A minibinder for the DNA repair protein MmcB-related protein from Rhodospirillaceae bacterium

The target is DNA repair protein MmcB-related protein, from Rhodospirillaceae bacterium; the sequence used may be one domain of it.

Target sequence: MNAYPTSQINDKNDHTAAALTRGLSRYFRGLGQVCISEFALKNRRRADIVALDQAGFFTIVEIKSGRSDFITDHKWQDYLEFCDRFYFAVDQSFPNEIIPSTCGLIIADEYYAEIIRDCQVDKMHSARRRAMTLRFARTAAQRLTNLTDQGPRRLLSD

Starting binder, 66 residues: DRIERFLKAWQKLKELIKKLLKEKGLDPKDLPFYILSLKETEDGKKYIAKIRLDDGEEYIFEIDVN

Structure prediction before any mutation:
């Protein structure tokens, strides 16, 4: 199965959301943190990345791929109550001026990520932190169980 | 500006990593390394990068972006 796109050359390769997720996950792991991607929150929003550090603090990262959906909706603001730190993450080609100077900013590719602009820390209330910790643990356990209970890979024709 | 200089250093680092991996017979697409840090020197003229390969060996690169 190898229906590859004909030389749609992304010569920069892996600037997709998946590539940034890989680089961000490797970045947080290097800091001793753990991540879950596409994390469902109690408010029915789905965060692109949630990281948890050794002290129990949560960081949410919202990936922007050069679209202006930041400008046209306020979904990212709904994440602020569920984390202690919030960053936007963009690839190296993104015009970072579009991201307000008051917001944290990470530049990433598939290999690496770096905080270019730090965020303001806004600690969650203890009740919200407890709920987020439980949700994070249950989500991680469910995904692990699903992976270990997975049967043979289904073959598809392309 | 500072971000553009950082991105230049990052790009140069990737080229250095590819050369190192080629000398080791490793494929960059397998991601057999971690970039531990990429930090500007105090005088702002160079970057120091620390890399770890999956075999545990660490490398330090000095990168000139001027």
């Amino acid at each position: 199965m190898n229906a590859y796109p004909t030389s749609q050359i992304n010569d920069k390769n892996d600037h997709t959301a998946a590539a940034l997720t890989r680089g961000l996950s490797r970045y947080f792991r290097g800091l001793g943190q753990v991540c879950i991607s596409e994390f469902a929150l109690k408010n029915r929003r789905r965060a692109d990345i949630v990281a948890l550090d050794q002290a129990g603090f949560f960081t949410i990262v919202e990936i922007k791929s050069g679209r202006s959906d930041f400008i046209t909706d306020h979904k990212w603001q709904d994440y602020l109550e569920f984390c202690d730190r919030f960053y936007f993450a963009v690839d190296q080609s993104f015009p970072n001026e579009i991201i307000p100077s008051t917001c944290g900013l990470i530049i990433a590719d598939e290999y690496y990520a770096e905080i270019i602009r730090d965020c303001q820390v806004d600690k969650m209330h203890s009740a919200r932190r407890r709920a987020m910790t439980l949700r994070f643990a249950r989500t991680a356990a469910q995904r692990l169980t699903n992976l270990t209970d997975q049967g043979p890979r289904r073959l598809l024709s392309d | 500006d500072r971000i553009e200089r950082f991105l230049k250093a990052w790009q140069k680092l990737k080229e250095l990593i590819k050369k190192l991996l080629k000398e080791k017979g490793l494929d960059p697409k397998d991601l057999p390394f971690y970039i531990l840090s990429l930090k500007e020197t105090e005088d702002g003229k160079k970057y120091i990068a620390k890399i770890r390969l999956d075999d545990g060996e660490e490398y330090i690169f000095e990168i000139d972006v001027n």

The structures described here, and every change in binding, are a computational model's predictions; none of it was observed in an experiment.

Trial 1 was P28M, a single swap in the binder's loop after its first helix. Pro28 made only slight contact with the target's Tyr111. Relative to the starting design, P28M was predicted to make the interaction with the target stronger, and it became the running best. Met28 now lay firmly against Tyr111. The likely reason is that methionine's longer, greasy side chain offers an aromatic ring more surface than proline does.

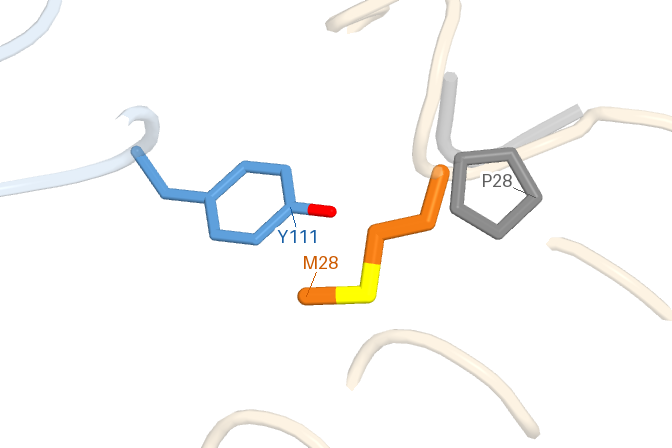
Close-up of P28M beside the target's Tyr111, with the old side chain in gray, the new one in orange and the target in blue, and the old binder laid onto the new pose. In every panel, a dashed line is a polar contact in that particular model; some don't hold up in repeat predictions, and the text doesn't count them.

Trial 2 was D30L, in the same loop. Asp30 had no lasting contact with the target. The annotation for D30L was affinity-neutral, as predicted, so the running best stayed as it was. Leu30 found no steady partner either, which fits a side chain that takes little part in the interface, whether charged or greasy.

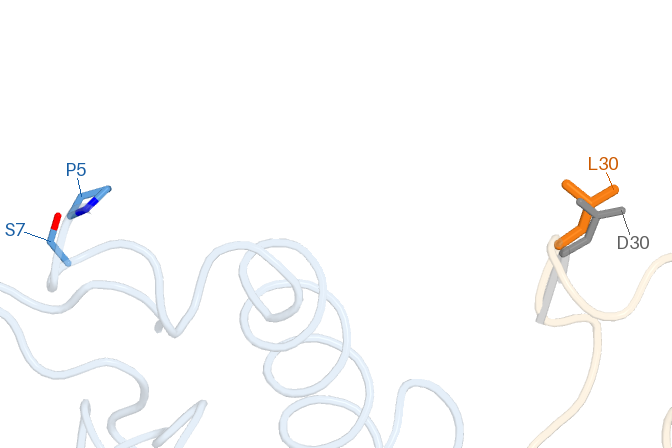
Close-up of D30L, with the target's Pro5 and Ser7 drawn.

Trial 3 was L31Y, one position further along. Leu31 rested against the target's Arg22, Arg26 and Tyr111, and its backbone hydrogen-bonded to Arg26. L31Y was probably a worse binder, by the model's estimate, and was not carried forward. Tyr31 kept no steady contact with the target, and the backbone hydrogen bond from the binder's Leu38 to the target's Tyr112 was lost as well. The larger, more polar tyrosine probably did not settle where leucine had been, at least with the rest of the binder unchanged.

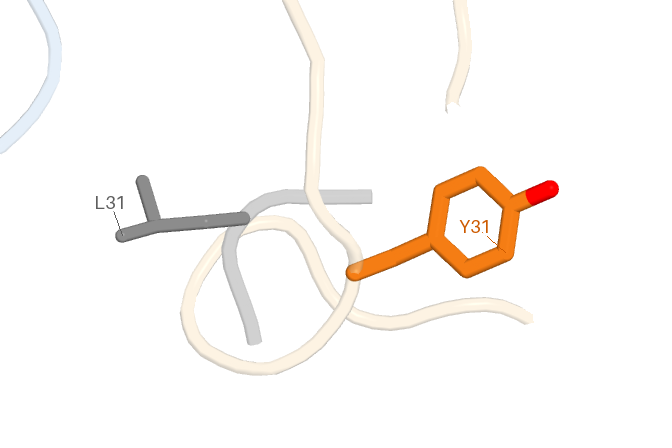
Close-up of L31Y, with the old binder laid onto the new pose and no target residue close enough to be drawn.

Trial 4 was I3A, near the start of the binder's first helix. Ile3 sat against the target's Ile116, one greasy side chain on another. For I3A, predicted binding to the target was far lower, and the running best was kept. Ala3 held no steady contact, and the whole pose shifted. Alanine is probably too small to replace the greasy surface that isoleucine supplied.

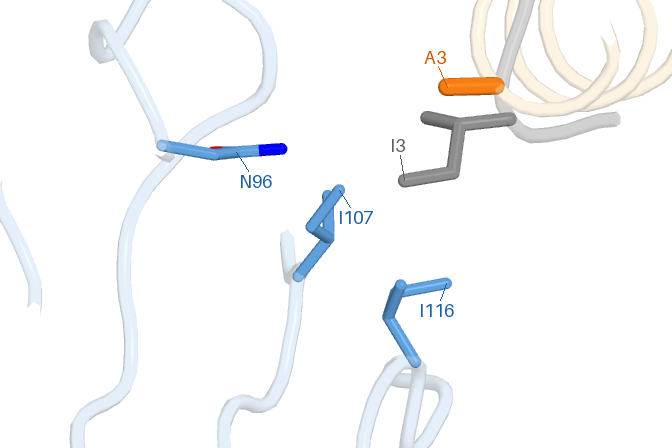
Close-up of I3A, with the target's Asn96, Ile107 and Ile116 drawn.

Trial 5 joined three swaps, L7I + W10F + L31Y. Leu7, on the first helix, touched the target's Gln92 and Ile107. Trp10, one of the broadest contacts in the interface, covered Ile107, Ala108, Asp109, Tyr112 and Ala113 and hydrogen-bonded to Asp109. Leu31 had the arginine and Tyr111 contacts already described. Relative to the running best, the trio was predicted to make the interaction much weaker, and it was dropped. Ile7 kept only Gln92, Phe10 kept only Asp109 and Tyr112, and Tyr31 again had no steady partner. Phe6 gained Ile107, but Lys14 lost its packing against Tyr111 and Tyr34 its hydrogen bond to Arg29. The smaller contact area is a plausible cause, though the trial cannot divide the blame among the three.

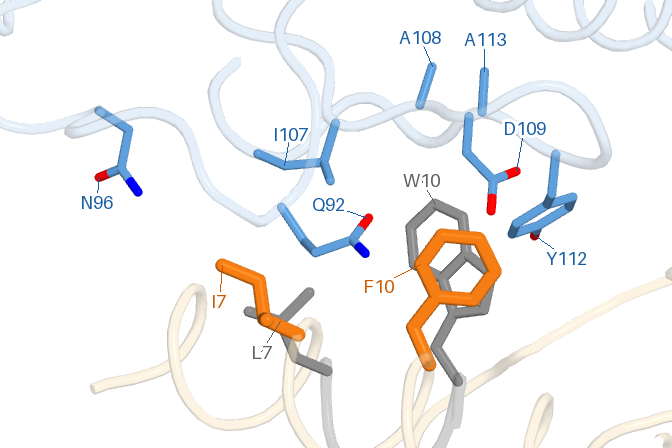
Close-up of W10F and L7I, with the target's Gln92, Asn96, Ile107, Ala108, Asp109, Tyr112 and Ala113 drawn.

Trial 6 was W10R + L31D + I35K. Trp10 and Leu31 had the contacts given above, and Ile35, on the binder's first strand, lay against the target's Tyr112. The annotation for this combination was strongly affinity-reducing, again a prediction, and the running best stood. The model could not place the new side chains reliably, so there are no new contacts to read. Putting charge at three largely greasy positions probably cost too much packing, but no single swap can be singled out.

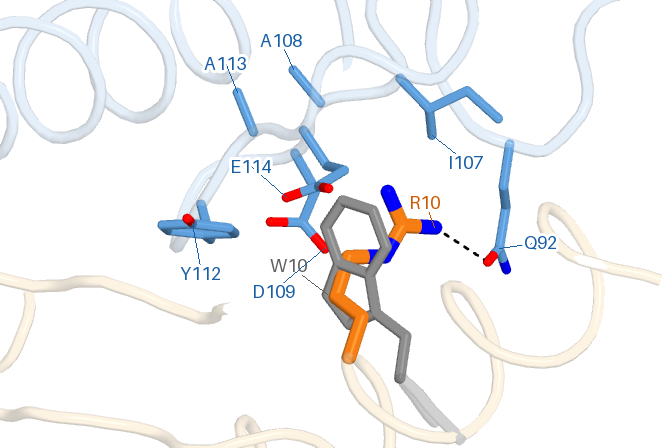
Close-up of W10R, with the target's Gln92, Ile107, Ala108, Asp109, Tyr112, Ala113 and Glu114 drawn.

Trial 7 was K29Y + D30W + L38M. Lys29 and Asp30 had no steady contact. Leu38, on the first strand, packed against the target's Tyr112 and hydrogen-bonded to it through its backbone. This was probably a much worse binder, according to the model, and it was set aside. Tyr29 gained a backbone hydrogen bond to Arg22, Trp30 touched nothing lasting, and Met38 kept its packing but not its backbone bond. That lost bond may have contributed, but the two bulky loop swaps came with it and cannot be ruled out.

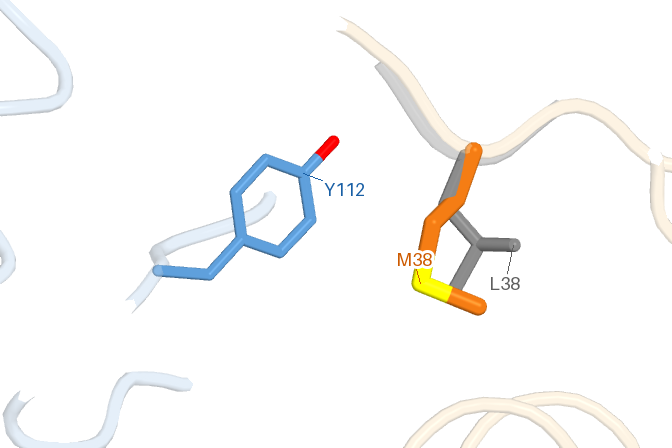
Close-up of L38M, with the target's Tyr112 drawn.

Trial 8 placed three swaps on the first helix, L7H + W10Y + Q11H. Leu7 touched Gln92 and Ile107, Trp10 had its broad patch and its bond to Asp109, and Gln11 hydrogen-bonded to Gln92. For this set, predicted binding was far lower, and the running best did not change. His7 kept both of its neighbors, and Tyr10 kept the hydrogen bond to Asp109 along with packing on Asp109 and Tyr112. However, the contacts with Ile107, Ala108 and Ala113 were gone, and His11 had no steady partner. Tyrosine's smaller ring probably could not cover the area tryptophan had, though the histidines may also have done harm.

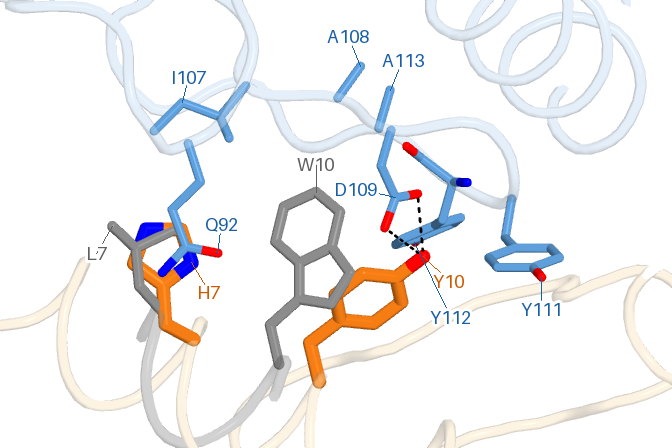
Close-up of W10Y and L7H, with the target's Gln92, Ile107, Ala108, Asp109, Tyr111, Tyr112 and Ala113 drawn.

Trial 9 was W10F alone, replacing the same tryptophan and its wide set of contacts. Relative to the running best, W10F was predicted to make the interaction much weaker, so Trp10 stayed. Phe10 touched only Asp109 and Tyr112, and the hydrogen bond to Asp109 disappeared. Phenylalanine is smaller and has no polar group to offer, which probably explains the loss in this setting.

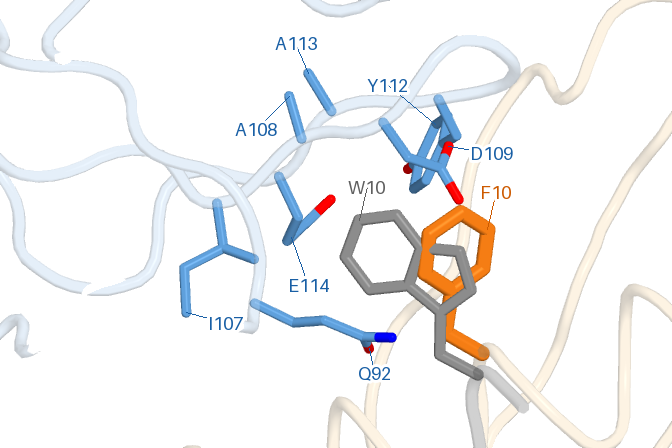
Close-up of W10F as a single swap, with the target's Gln92, Ile107, Ala108, Asp109, Tyr112, Ala113 and Glu114 drawn.

Trial 10 was W10F + L31Y + Y34E. Trp10 and Leu31 had the contacts already described, while Tyr34, on the first strand, packed against the target's Arg26 and hydrogen-bonded to Arg29. The annotation for the trio was affinity-enhancing, as predicted, and all three swaps were carried forward. Phe10 now touched Gln92, Asp109 and Tyr112. Tyr31 packed on Arg22, Glu110 and Tyr111 and hydrogen-bonded to Glu110, while Glu34 made only slight contact with Arg26. Ile3 gained Asn96, and Phe6 gained Ile107 and Tyr112, although Phe33 lost its backbone hydrogen bond to Arg26. The new bond from Tyr31 and the fuller helix packing may together have repaid the loss of tryptophan. Y34E is what this trio adds to the two swaps tried before, but it was never tested alone.

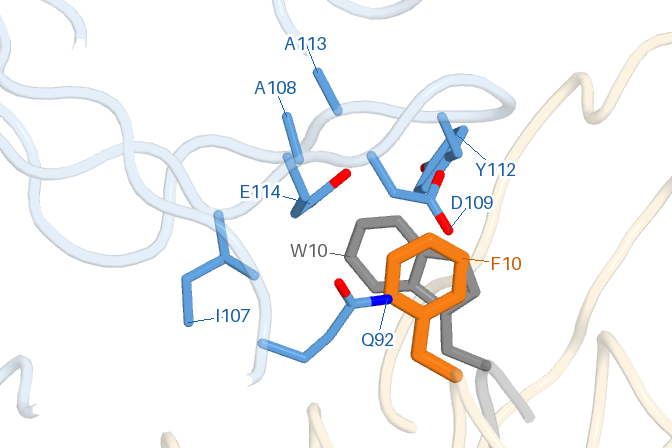
Close-up of W10F from the set W10F + L31Y + Y34E, with the target's Gln92, Ile107, Ala108, Asp109, Tyr112, Ala113 and Glu114 drawn.

Trial 11 was L7A + E34L, made on that updated design. Leu7 packed on Gln92 and Ile107, and Glu34 had its slight contact with Arg26. This pair was probably a much worse binder, in the model's view, and was not kept. Neither new side chain could be placed with confidence. Alanine's small size at position 7 is a reasonable suspect, but E34L also removed a charge near an arginine, and the two were not separated.

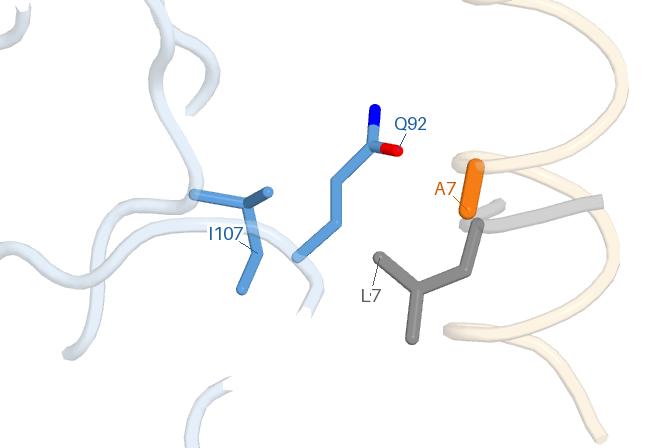
Close-up of L7A, with the target's Gln92 and Ile107 drawn.

Trial 12 was F6K + F10W. Phe6, on the first helix, packed on the target's Ile107, Tyr112, Glu114 and Ile116, and Phe10 on Gln92, Asp109 and Tyr112. For the pair, predicted binding was far lower, and the running best was retained. Lys6 formed a salt bridge with Glu114 but lost the other three residues. Trp10 recovered its packing on Ile107, Ala108, Asp109, Tyr112 and Ala113. Elsewhere, Ile3 lost Asn96, and Tyr31 lost both Arg22 and its hydrogen bond to Glu110. One salt bridge probably did not make up for the greasy packing given up at position 6, though restoring tryptophan may have disturbed the rest.

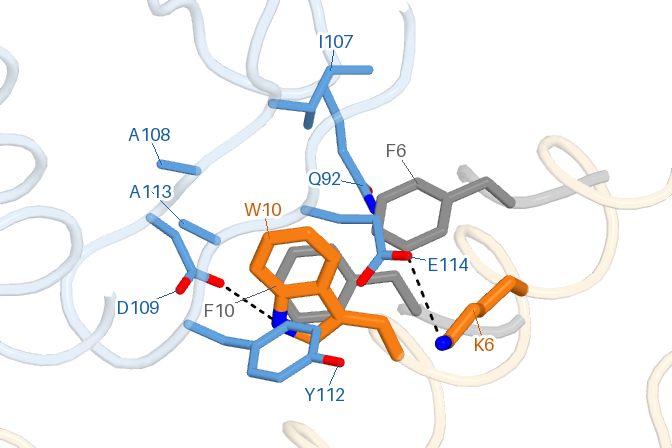
Close-up of F10W and F6K, with the target's Gln92, Ile107, Ala108, Asp109, Tyr112, Ala113 and Glu114 drawn.

Trial 13 was L7I + Y59H. Leu7 packed on Gln92 and Ile107, while Tyr59, on the binder's third strand, had no steady contact with the target. Relative to the running best, the pair was predicted to make the interaction stronger, and both swaps were carried forward. Ile7 kept Gln92 but not Ile107, and His59 touched nothing lasting. The contacts do not explain the gain, and the trial does not show which swap produced it.

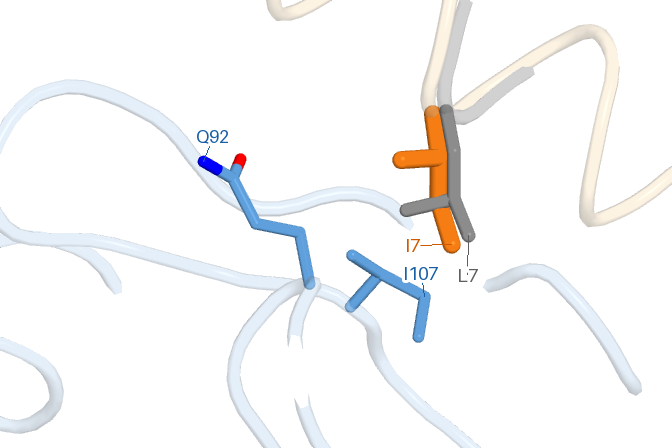
Close-up of L7I, with the target's Gln92 and Ile107 drawn.

Trial 14 was I3F + M28V. Ile3 packed on Asn96 and Ile116, and Met28 on Tyr111. The annotation for the pair was strongly affinity-reducing, as predicted, and the running best held. Neither new residue had a reliable position. Phenylalanine may be too large for the place isoleucine fills, and valine is shorter than methionine, but the two effects cannot be told apart.

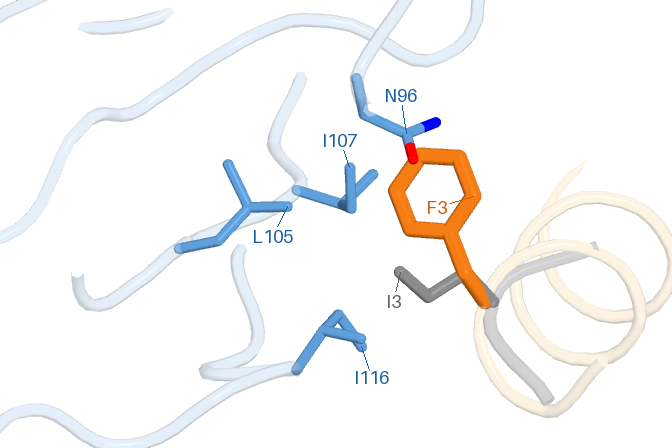
Close-up of I3F, laid onto the earlier design's pose, with the target's Asn96, Leu105, Ile107 and Ile116 drawn.

Trial 15 was F6V + Q11R + L38Y. Phe6 packed on Ile107, Glu114 and Ile116, Gln11 made slight contact with Gln92, and Leu38 had its packing and backbone hydrogen bond at Tyr112. This was probably a much worse binder, by prediction, and it went no further. No new contact could be read with confidence. Valine's smaller side chain probably gave up packing at position 6, but the other two swaps may share the blame.

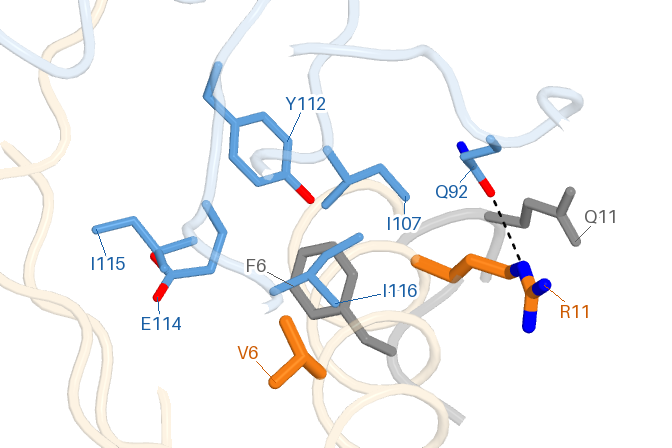
Close-up of F6V and Q11R, with the target's Gln92, Ile107, Tyr112, Glu114, Ile115 and Ile116 drawn.

Trial 16 was K29F + L38D. Lys29 made slight contact with Tyr111, and Leu38 still packed on Tyr112 and hydrogen-bonded to it through its backbone. For this pair, predicted binding was far lower, and the running best was unchanged. The model again gave no dependable placement. A charged aspartate is probably a poor substitute for leucine against a tyrosine ring, though K29F was not tested separately.

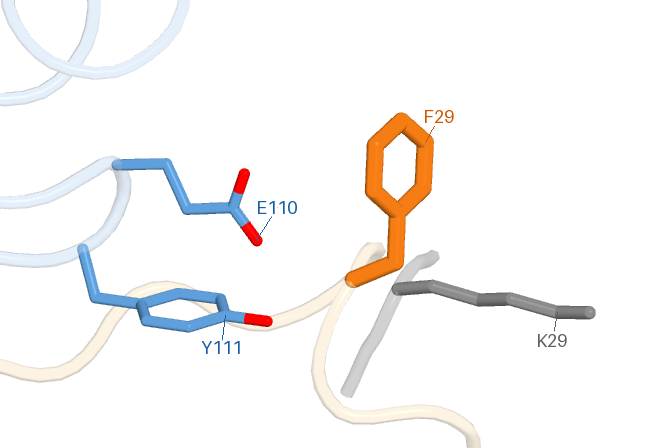
Close-up of K29F, laid onto the earlier design's pose, with the target's Glu110 and Tyr111 drawn.

The overall best was therefore the design from trial 13, which carries P28M, W10F, L31Y, Y34E, L7I and Y59H. Its predicted binding was far better than the starting design's.

Final binder: DRIERFIKAFQKLKELIKKLLKEKGLDMKDYPFEILSLKETEDGKKYIAKIRLDDGEEHIFEIDVN

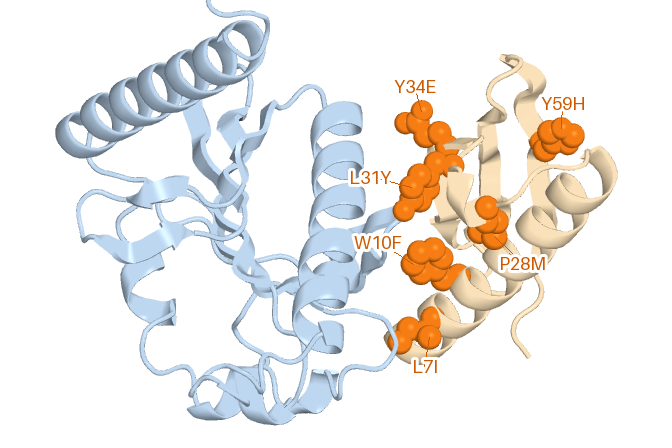
The whole final complex, with the target in pale blue, the binder in pale orange and the side chains that differ from the start as orange spheres.

What the predictions favor for this target is a greasy helix face flanked by a few well-placed polar groups. Position 3 favors isoleucine against Asn96 and Ile116: alanine failed alone, and phenylalanine failed in company. Position 6 favors phenylalanine against Ile107, Glu114 and Ile116, since lysine and valine both appeared only in losing sets. Position 7 accepts isoleucine in the final design, while alanine and histidine came with losses that other swaps may share.

Position 10 needs a large aromatic, and the best choice depends on its surroundings. Tryptophan suited the early design and phenylalanine alone did not, yet phenylalanine was accepted together with Tyr31 and Glu34. Tyr31 likewise did poorly alone but in that set reached Arg22, Glu110 and Tyr111. These three positions are best changed together.

Met28 against Tyr111 is the clearest single gain. Ile35 and Leu38 should probably stay greasy beside Tyr112, and Leu38 also brings a backbone hydrogen bond; every replacement tried at either position lost, though always alongside other swaps. Lys14 pairs with Asp109 and Lys39 with Glu114, charge matches worth keeping even though neither was varied. The things to avoid are small or charged side chains on the greasy helix face, and charge at positions 35 and 38. Position 30 matters little, at least for a change to leucine.